Scientist: This site on a DUF4237 domain-containing protein mixes aromatic rings, a strand's polar backbone and charged loops. A binder has to cover the greasy parts while compensating any polar groups it takes out of water.

The target sequence is MFKEGKSFDEVKKVVEGGLSESGLDSGLTQSQIEKIVNTPKGSRPDPSSYLSQEYIEAHLAQFNDGVSVIQTEWAYKRYSEINGFVGVPDDNSLFVMPKNYCDDVIERANGNISIIEKELGFPEGYFSDGGGLIRIDAPNTPELNIRIPSGNETGANIHWIPGGKTSGGVPEAITNTIPLKDTTITRIDVD

The starting minibinder, 63 residues long, is MITREEAEKNGLRIYAILIRFGPKPALESIENEKIKKLFEEFIELHEKKGITVKEFINEVMSR

Co-folded model of the target and the binder:
């Protein structure tokens, strides 16, 4: 019992509330999550200190068939294409989703940018002024150094939660920046 | 009053949004209007002269 008055079913539901489509359970309680997110960014503990090795391995296995990022065509042309890599060089980080997840989102959206934004949990309009969308795919090789986000990464915002999933259940991981020569770049058909 | 470290961390976050999505989402991620105006200046200088986040913060903190 975590709170007075809660039934066993309510406590069990809270513990299980972090599950995604995959059914993976980080085992984190709400109290543990709050402690970690309330730790100042830059000082958050390494995920291995609070996640089991079994969970980390299972979570990262979702990325075995590849990793993907969706980027606006405007940003791709001005940054990724010119620099020759994707990601943030300052801390050698790139937030990725499983390639299979990216495939599914694009299929469900069927050309509708607003659906892509919604499915991925981005604010409305984040993709709409970018002149189009691209996806950047890469195989999951050892050089990617794929890992669960600590919450200290440059791209971690106030909505980040520990465990490697967004609040909406989107699987995410961190890789090193990826040279474009190691990627496949595909324009996404959007209306 | 923010520290240099906080300013650099916030600037790098805004840069991460800029390089993935573009200038509108990057600026809309900023709630404070004074800071938003400052980062409008950063984006302009960055596009024109290639100034980095750290270089921009150093210049601003010396004003």
């Amino acid at each position: 019992m975590f709170k007075e008055g809660k039934s066993f079913d309510e406590v069990k539901k809270v513990v299980e509330g972090g599950l995604s489509e995959s059914g993976l359970d980080s085992g984190l309680t709400q109290s543990q999550i709050e402690k970690i997110v309330n730790t100042p960014k830059g000082s958050r503990p390494d995920p291995s200190s609070y996640l089991s090795q079994e969970y980390i391995e299972a979570h990262l296995a979702q990325f075995n068939d590849g990793v993907s990022v969706i980027q606006t065509e405007w940003a791709y042309k001005r940054y990724s294409e010119i620099n020759g890599f994707v990601g943030v060089p300052d801390d050698n980080s790139l937030f990725v989703m499983p390639k299979n997840y990216c495939d599914d989102v694009i299929e469900r959206a069927n050309g509708n940018i607003s659906i892509i934004e919604k499915e991925l949990g981005f604010p409305e309009g984040y993709f709409s002024d970018g002149g189009g969308l691209i996806r950047i795919d890469a195989p999951n090789t050892p050089e990617l150094n794929i890992r669960i986000p600590s919450g200290n990464e440059t791209g971690a915002n106030i909505h980040w939660i520990p465990g490697g999933k967004t609040s909406g259940g989107v699987p995410e991981a961190i890789t090193n920046t990826i040279p474009l020569k190691d990627t496949t770049i595909t324009r996404i058909d959007v209306d | 009053m923010i520290t240099r470290e906080e300013a650099e961390k916030n600037g790098l976050r805004i840069y991460a949004i800029l390089i993935r999505f573009g200038p509108k989402p990057a600026l809309e991620s900023i709630e404070n209007e004074k800071i938003k105006k400052l980062f409008e200046e950063f984006i302009e200088l960055h596009e024109k002269k290639g100034i980095t986040v750290k270089e921009f913060i150093n210049e601003v903190m010396s004003r």

Colleague: Every structure and change in binding here is predicted, not measured. Each mutant of the binder is compared with the parent sequence, meaning the best design so far.

Scientist: Does histidine 46 to valine leave binding intact?

Colleague: No, it is predicted to impair binding. His46, in the binder's third helix, rests against target Tyr79 and hydrogen-bonds to it. Valine is shorter and its side chain cannot make that bond, which may explain the loss, though the mutant has no reliable placement on the target.

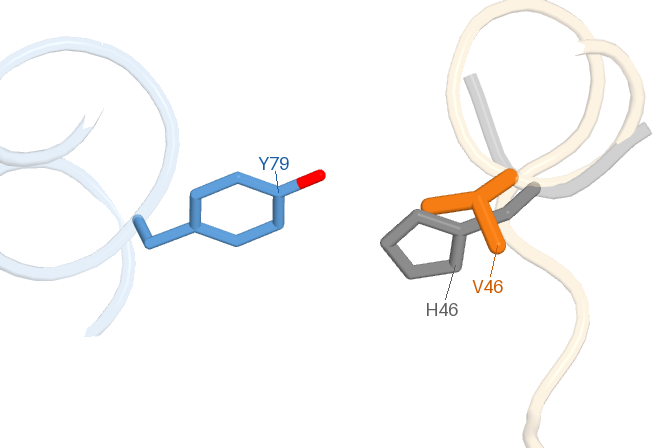
Histidine 46 to valine is overlaid on the parent pose near target Tyr79, with the old side chain gray, the new one orange and target residues blue. Throughout, dashed lines are the polar contacts of just the one model drawn; the discussion ignores those that don't recur across predictions.

Scientist: Do isoleucine 19 to phenylalanine and glycine 22 to leucine push affinity up or down?

Colleague: Down, by prediction. Ile19, in the binder's first helix, fits against target Tyr79 and Val88, while its backbone bonds to target Gln71. Binder Gly22, in a loop, grazes target Trp74 and Ala75. Added bulk could crowd either spot, but the mutant's geometry is uncertain.

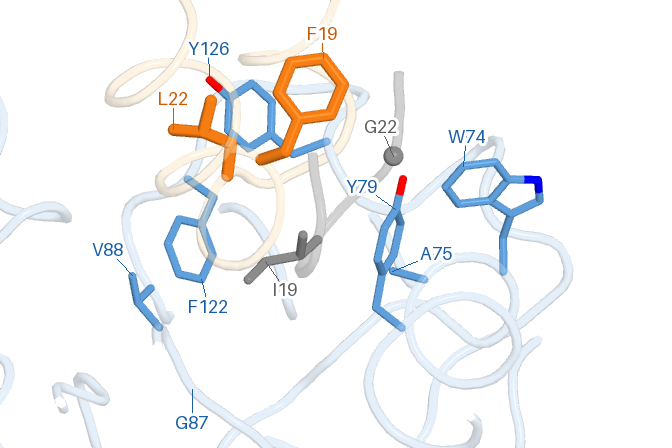
Isoleucine 19 to phenylalanine and glycine 22 to leucine are overlaid on the parent pose near target Trp74, Ala75, Tyr79 and Val88.

Scientist: Would tyrosine 15 to threonine with glycine 22 to aspartate be worth keeping?

Colleague: No, predicted binding declines. Binder Tyr15 only brushes target Tyr79, and no dependable complex emerges, so contacts explain little. Both mutants that replace Gly22 fare worse, so the binder's loop may need glycine's flexibility, although neither isolates it.

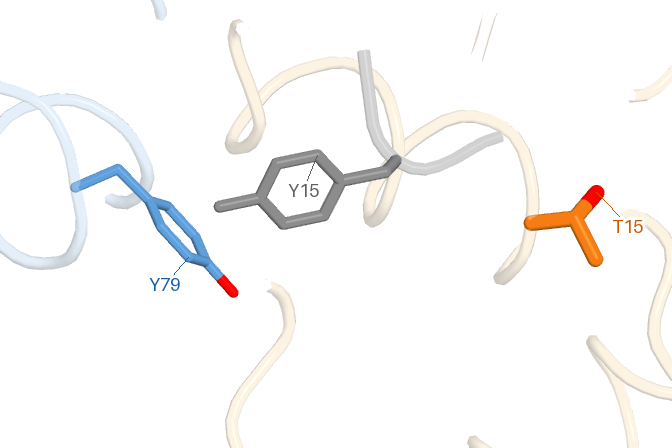
Tyrosine 15 to threonine is overlaid on the parent pose beside target Tyr79.

Scientist: Would phenylalanine 21 to histidine with proline 25 to lysine help or hurt?

Colleague: It is expected to hurt. Binder Phe21 nestles among target Phe122, Tyr126 and Phe127, and Pro25, in the binder's second helix, leans on that same tyrosine. More polar side chains probably suit this aromatic patch poorly, though where they would sit is unresolved.

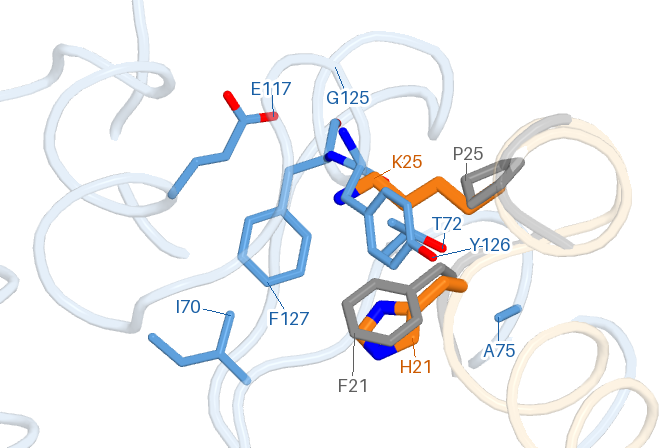
Phenylalanine 21 to histidine and proline 25 to lysine are overlaid on the parent pose near target Thr72, Tyr126 and Phe127.

Scientist: Does binding survive leucine 12 to phenylalanine intact?

Colleague: No, modelled binding weakens. Leu12, in the binder's first helix, lies against target Asp90. A rigid ring may fit badly beside that carboxylate, but there is no trustworthy mutant structure to confirm it.

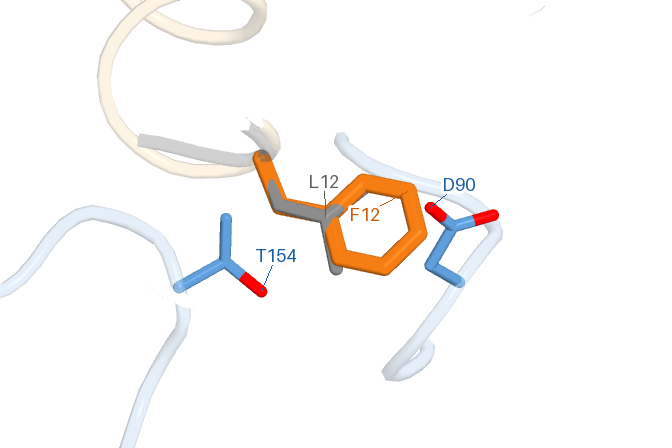
Leucine 12 to phenylalanine is overlaid on the parent pose near target Asp90 and Thr154.

Scientist: I'd welcome your opinion on which way isoleucine 19 to phenylalanine with lysine 24 to asparagine moves affinity.

Colleague: Down, in the predictions. Binder Lys24 forms a salt bridge with target Asp129 that neutral asparagine cannot keep, and phenylalanine again enlarges the side chain facing target Tyr79 and Val88. Either could be responsible, and the mutant's arrangement is unclear.

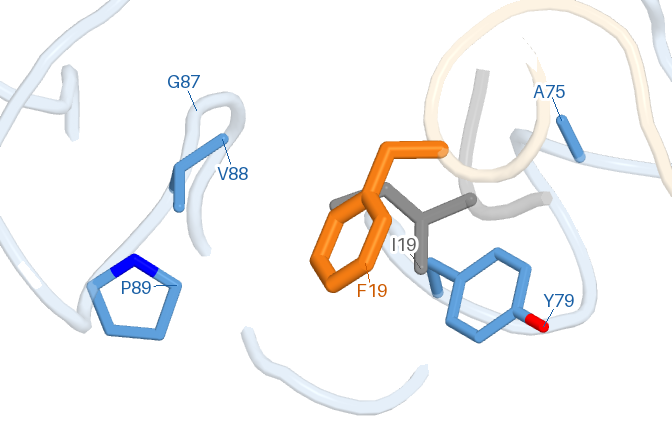
Isoleucine 19 to phenylalanine is shown with target Ala75, Tyr79 and Val88.

Scientist: If alanine 7 to leucine and lysine 9 to glutamate were adopted, would they be worth keeping?

Colleague: Yes, predicted binding improves greatly, and this becomes the parent sequence. Both lie in the binder's first helix. Lys9 hydrogen-bonds to the backbone of target Lys41, bringing two positive residues together, whereas Glu9 forms a salt bridge with it. That is a plausible source of the gain, but Leu7 may contribute, although position 7 has no persistent target contact before or after.

Elsewhere, binder Arg13, Arg20 and Phe21 gain packing against target Asn157, Val69 and Thr72, respectively. The losses include binder Leu12's packing with target Asp90 and binder Lys24's salt bridge.

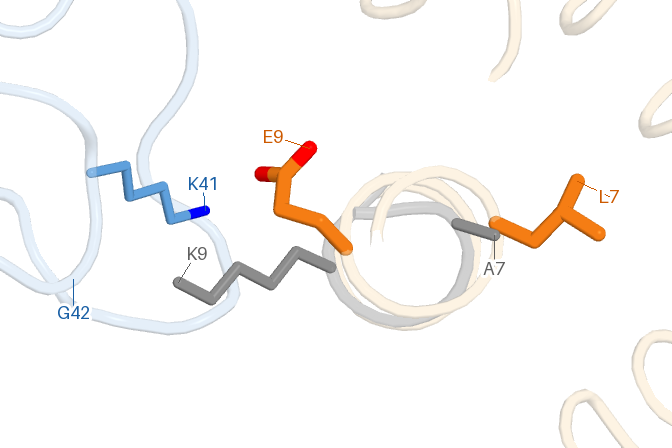
Lysine 9 to glutamate and alanine 7 to leucine are shown with target Lys41 and Gly42.

Scientist: Would arginine 20 to tryptophan with proline 23 to tryptophan help or hurt?

Colleague: It is predicted to hurt badly. Binder Arg20 lies along a target strand, touching Val69 and hydrogen-bonding to the backbones of Ile70 and Thr72. Binder Pro23 meets target Trp74. Two bulky indoles may prevent this close approach, though the mutant cannot be placed with confidence.

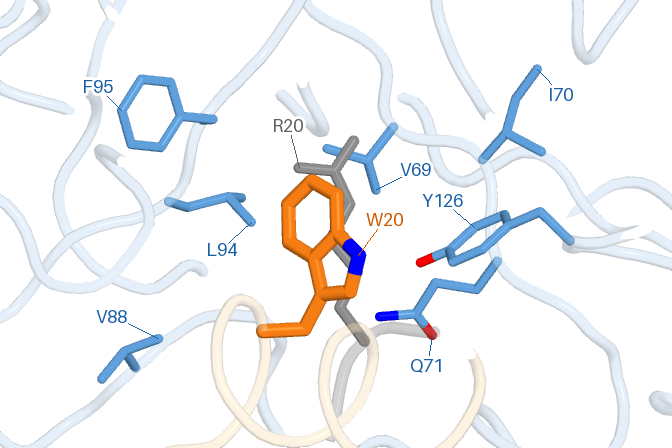
Arginine 20 to tryptophan is shown with target Val69, Ile70 and Gln71.

Scientist: Does isoleucine 19 to valine leave binding intact?

Colleague: Yes, predicted binding is essentially untouched. Valine keeps the backbone bond to target Gln71 and the contact with target Tyr79. It no longer reaches target Val88, and binder Ala16 parts from target Thr154, so those contacts seem dispensable. The parent sequence keeps isoleucine.

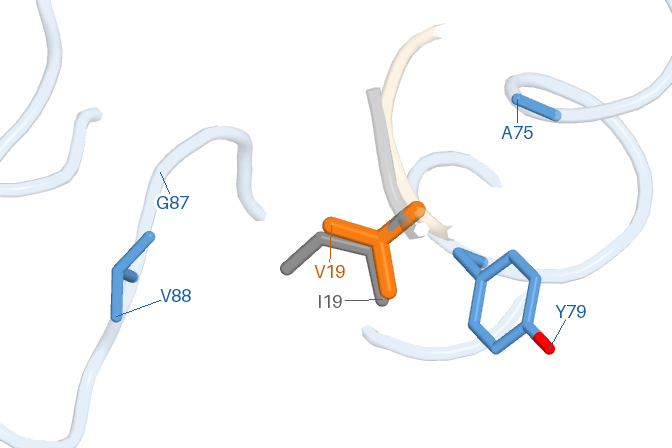
Isoleucine 19 to valine is shown with target Tyr79 and Val88.

Scientist: Does arginine 20 to histidine push affinity up or down?

Colleague: Up, as computed, and His20 joins the parent sequence. It preserves arginine's contacts with target Val69, Ile70 and Thr72, and adds packing against target Gln71. A compact ring that can still hydrogen-bond seems to fit this strand better than a long, flexible cation.

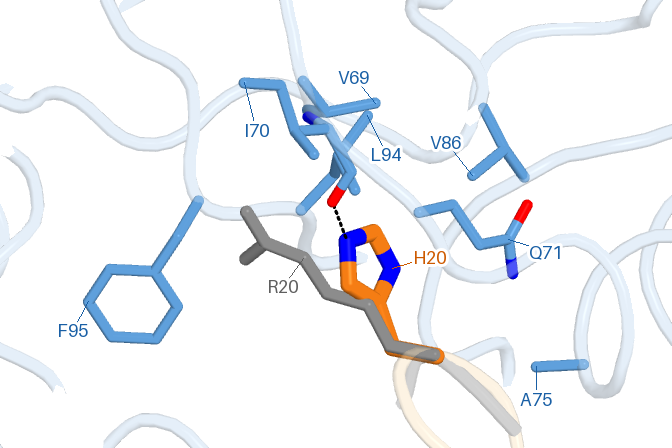
Arginine 20 to histidine is shown with target Val69, Ile70 and Gln71.

Scientist: Would glutamate 28 to arginine be worth keeping?

Colleague: Not especially; predicted binding barely changes. Glu28, in the binder's second helix, skims target Pro123 and Tyr126, and arginine settles more fully against both. That extra contact brings no clear benefit, so the parent sequence stays as it is.

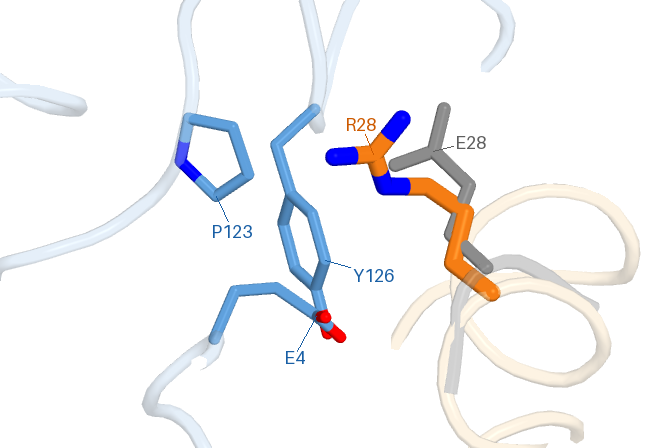
Glutamate 28 to arginine is shown with target Glu4, Pro123 and Tyr126.

Scientist: Would isoleucine 19 to tryptophan with proline 25 to histidine help or hurt?

Colleague: It hurts predicted binding severely. The parent's Ile19 contacts target Tyr79 and Val88, and its Pro25 contacts target Tyr126, while the mutant finds no convincing fit. Valine is tolerated at 19 but these aromatic replacements all fare worse, which suggests limited room, although each comes with a second mutation.

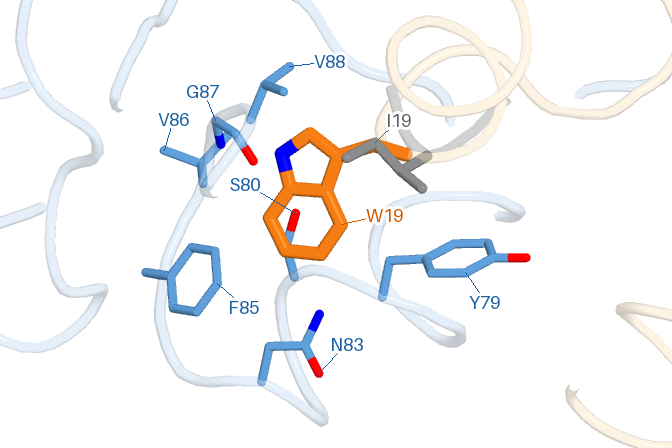
Isoleucine 19 to tryptophan is overlaid on the parent pose near target Tyr79, Phe85 and Val88.

Scientist: Do histidine 20 to aspartate and proline 25 to phenylalanine leave binding intact?

Colleague: No, they are expected to impair it greatly. Aspartate lacks the ring that lies against target Val69 and Gln71, and its side chain cannot donate a hydrogen bond to the strand. Phenylalanine might also crowd target Tyr126. Both are inferences from the parent, since the mutant's position is uncertain.

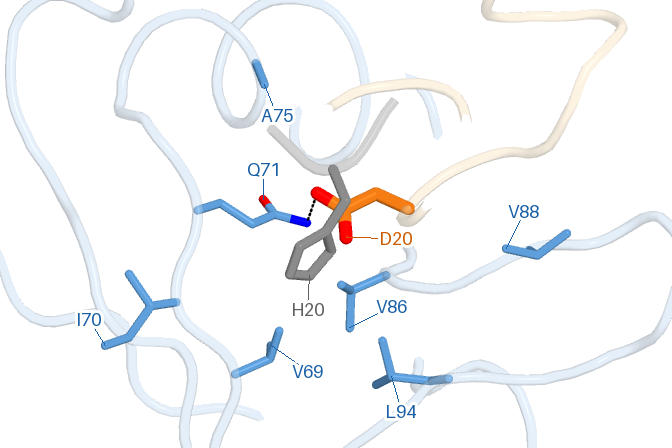
Histidine 20 to aspartate is shown with target Val69, Ile70 and Gln71.

Scientist: Which way do alanine 16 to threonine and leucine 18 to methionine push affinity?

Colleague: Down, in the model. Binder position 16 trades target Thr154 for Phe2, Val88 and Gly155. Binder Leu18 sits firmly against target Trp74 and Tyr79, which methionine only grazes. The binder regains its Lys24 salt bridge but loses the one from Glu9, and its His20 lets go of target Val69 and Ile70. The new contacts apparently fail to repay those losses.

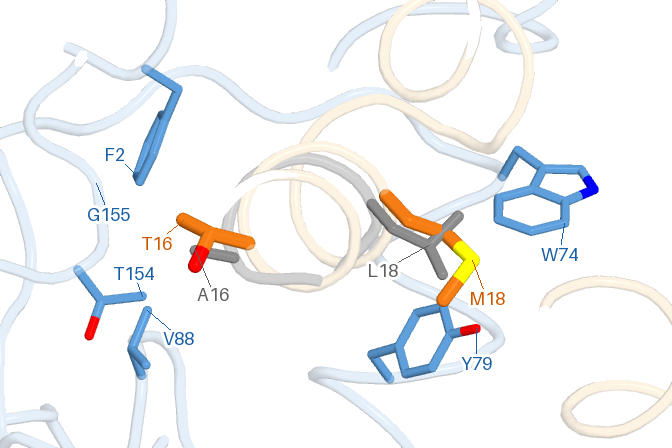
Alanine 16 to threonine and leucine 18 to methionine are shown with target Phe2, Trp74, Tyr79, Val88 and Thr154.

Scientist: Would leucine 18 to phenylalanine with phenylalanine 21 to methionine be worth adopting?

Colleague: No, computed binding falls sharply. Binder Phe18 still meets target Trp74 and Tyr79, and binder His20 gains a hydrogen bond to target Gln71. Methionine at 21 keeps the backbone bond to target Thr72 and touches target Tyr126 and Phe127, but loses packing with Thr72 and Phe122. Poorer filling of that aromatic patch is a likely cause, though the mutations aren't separated.

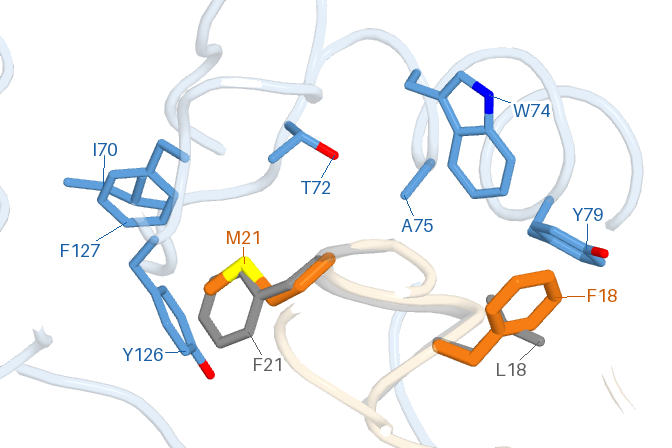
Phenylalanine 21 to methionine and leucine 18 to phenylalanine are shown with target Thr72, Trp74, Tyr79, Tyr126 and Phe127.

Scientist: Would leucine 12 to asparagine with histidine 46 to methionine help or hurt?

Colleague: The prediction is that it hurts a great deal. Binder position 12 makes only glancing contact either way. Methionine at 46 loses the hydrogen bond to target Tyr79, and binder His20 slips off target Gln71. Together with the valine mutant at 46, this suggests that histidine's bond matters, although asparagine could also unsettle the first helix.

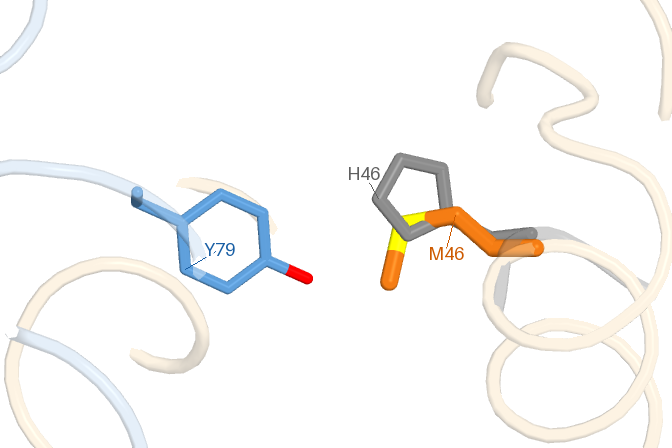
Histidine 46 to methionine is shown beside target Tyr79.

Scientist: Is binding left intact by arginine 13 to glutamine and glutamate 47 to tyrosine?

Colleague: No, predicted binding is far weaker. Glutamine keeps arginine's contact with target Asn157. Glu47, in the binder's third helix, touches target Trp74 and hydrogen-bonds to target Tyr79, whereas tyrosine rests against target Arg78 instead. Binder Glu9 also loses its salt bridge to target Lys41, so the damage may arise in both regions.

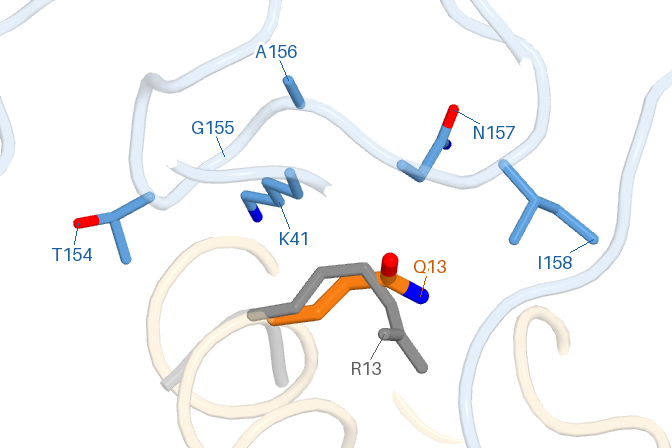
Arginine 13 to glutamine is shown with target Lys41, Gly155 and Asn157.

Scientist: Do isoleucine 14 to alanine and glutamate 28 to arginine push affinity up or down?

Colleague: Up, by prediction, and both are carried forward. Where binder Glu28 skims target Pro123 and Tyr126, Arg28 lies against both and now forms a salt bridge with target Glu4. Binder position 14 has no lasting target contact with either side chain. Since Arg28 alone changes little, Ala14 seems to matter, by itself or in combination. It might let the helices settle differently, but the contacts don't show how.

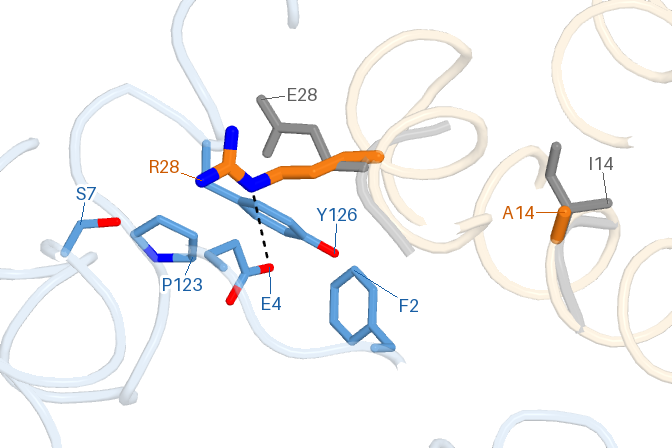
Glutamate 28 to arginine and isoleucine 14 to alanine are shown with target Glu4, Pro123 and Tyr126.

Scientist: Which design ranks highest overall?

Colleague: The binder carrying Leu7, Glu9, Ala14, His20 and Arg28. It is predicted to bind far better than the starting design, and its interface is modelled with confidence.

Its sequence is MITREELEENGLRAYAILIHFGPKPALRSIENEKIKKLFEEFIELHEKKGITVKEFINEVMSR

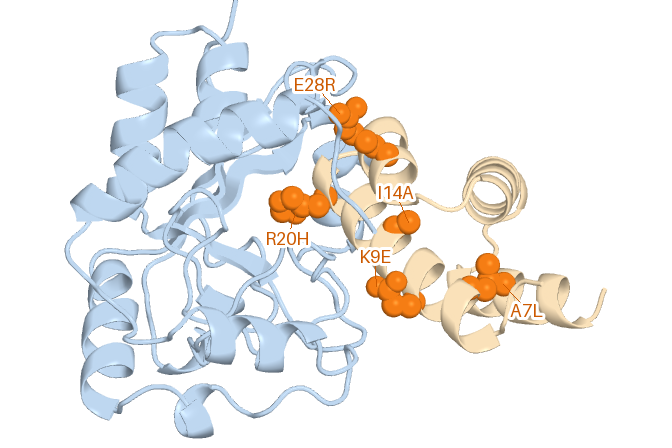
The whole final complex is shown with the target pale blue, the binder pale orange and the side chains that differ from the start as orange spheres.

Scientist: So what does this target want from a binder?

Colleague: The predictions favor an interface centered on binder positions 18 to 21. That means leucine at 18 against target Trp74, a modest branched side chain at 19 against target Tyr79, histidine at 20 along the target strand from Val69 to Thr72, and phenylalanine at 21 among target Phe122, Tyr126 and Phe127. Binder Pro23 and Pro25 cover the neighboring aromatic surface, and binder His46 gives target Tyr79 a hydrogen-bonding partner.

Around that center, the favored design has complementary charges: binder Glu9, Lys24, Arg28 and Lys54 pair with target Lys41, Asp129, Glu4 and Asp90, respectively. The predictions argue against phenylalanine at 12 and nonpolar replacements at 46. Less certainly, because those mutations come in pairs, they also argue against aromatic bulk at 19, tryptophan or aspartate at 20, and giving up the binder's Phe21, Gly22, Glu47 or either interface proline.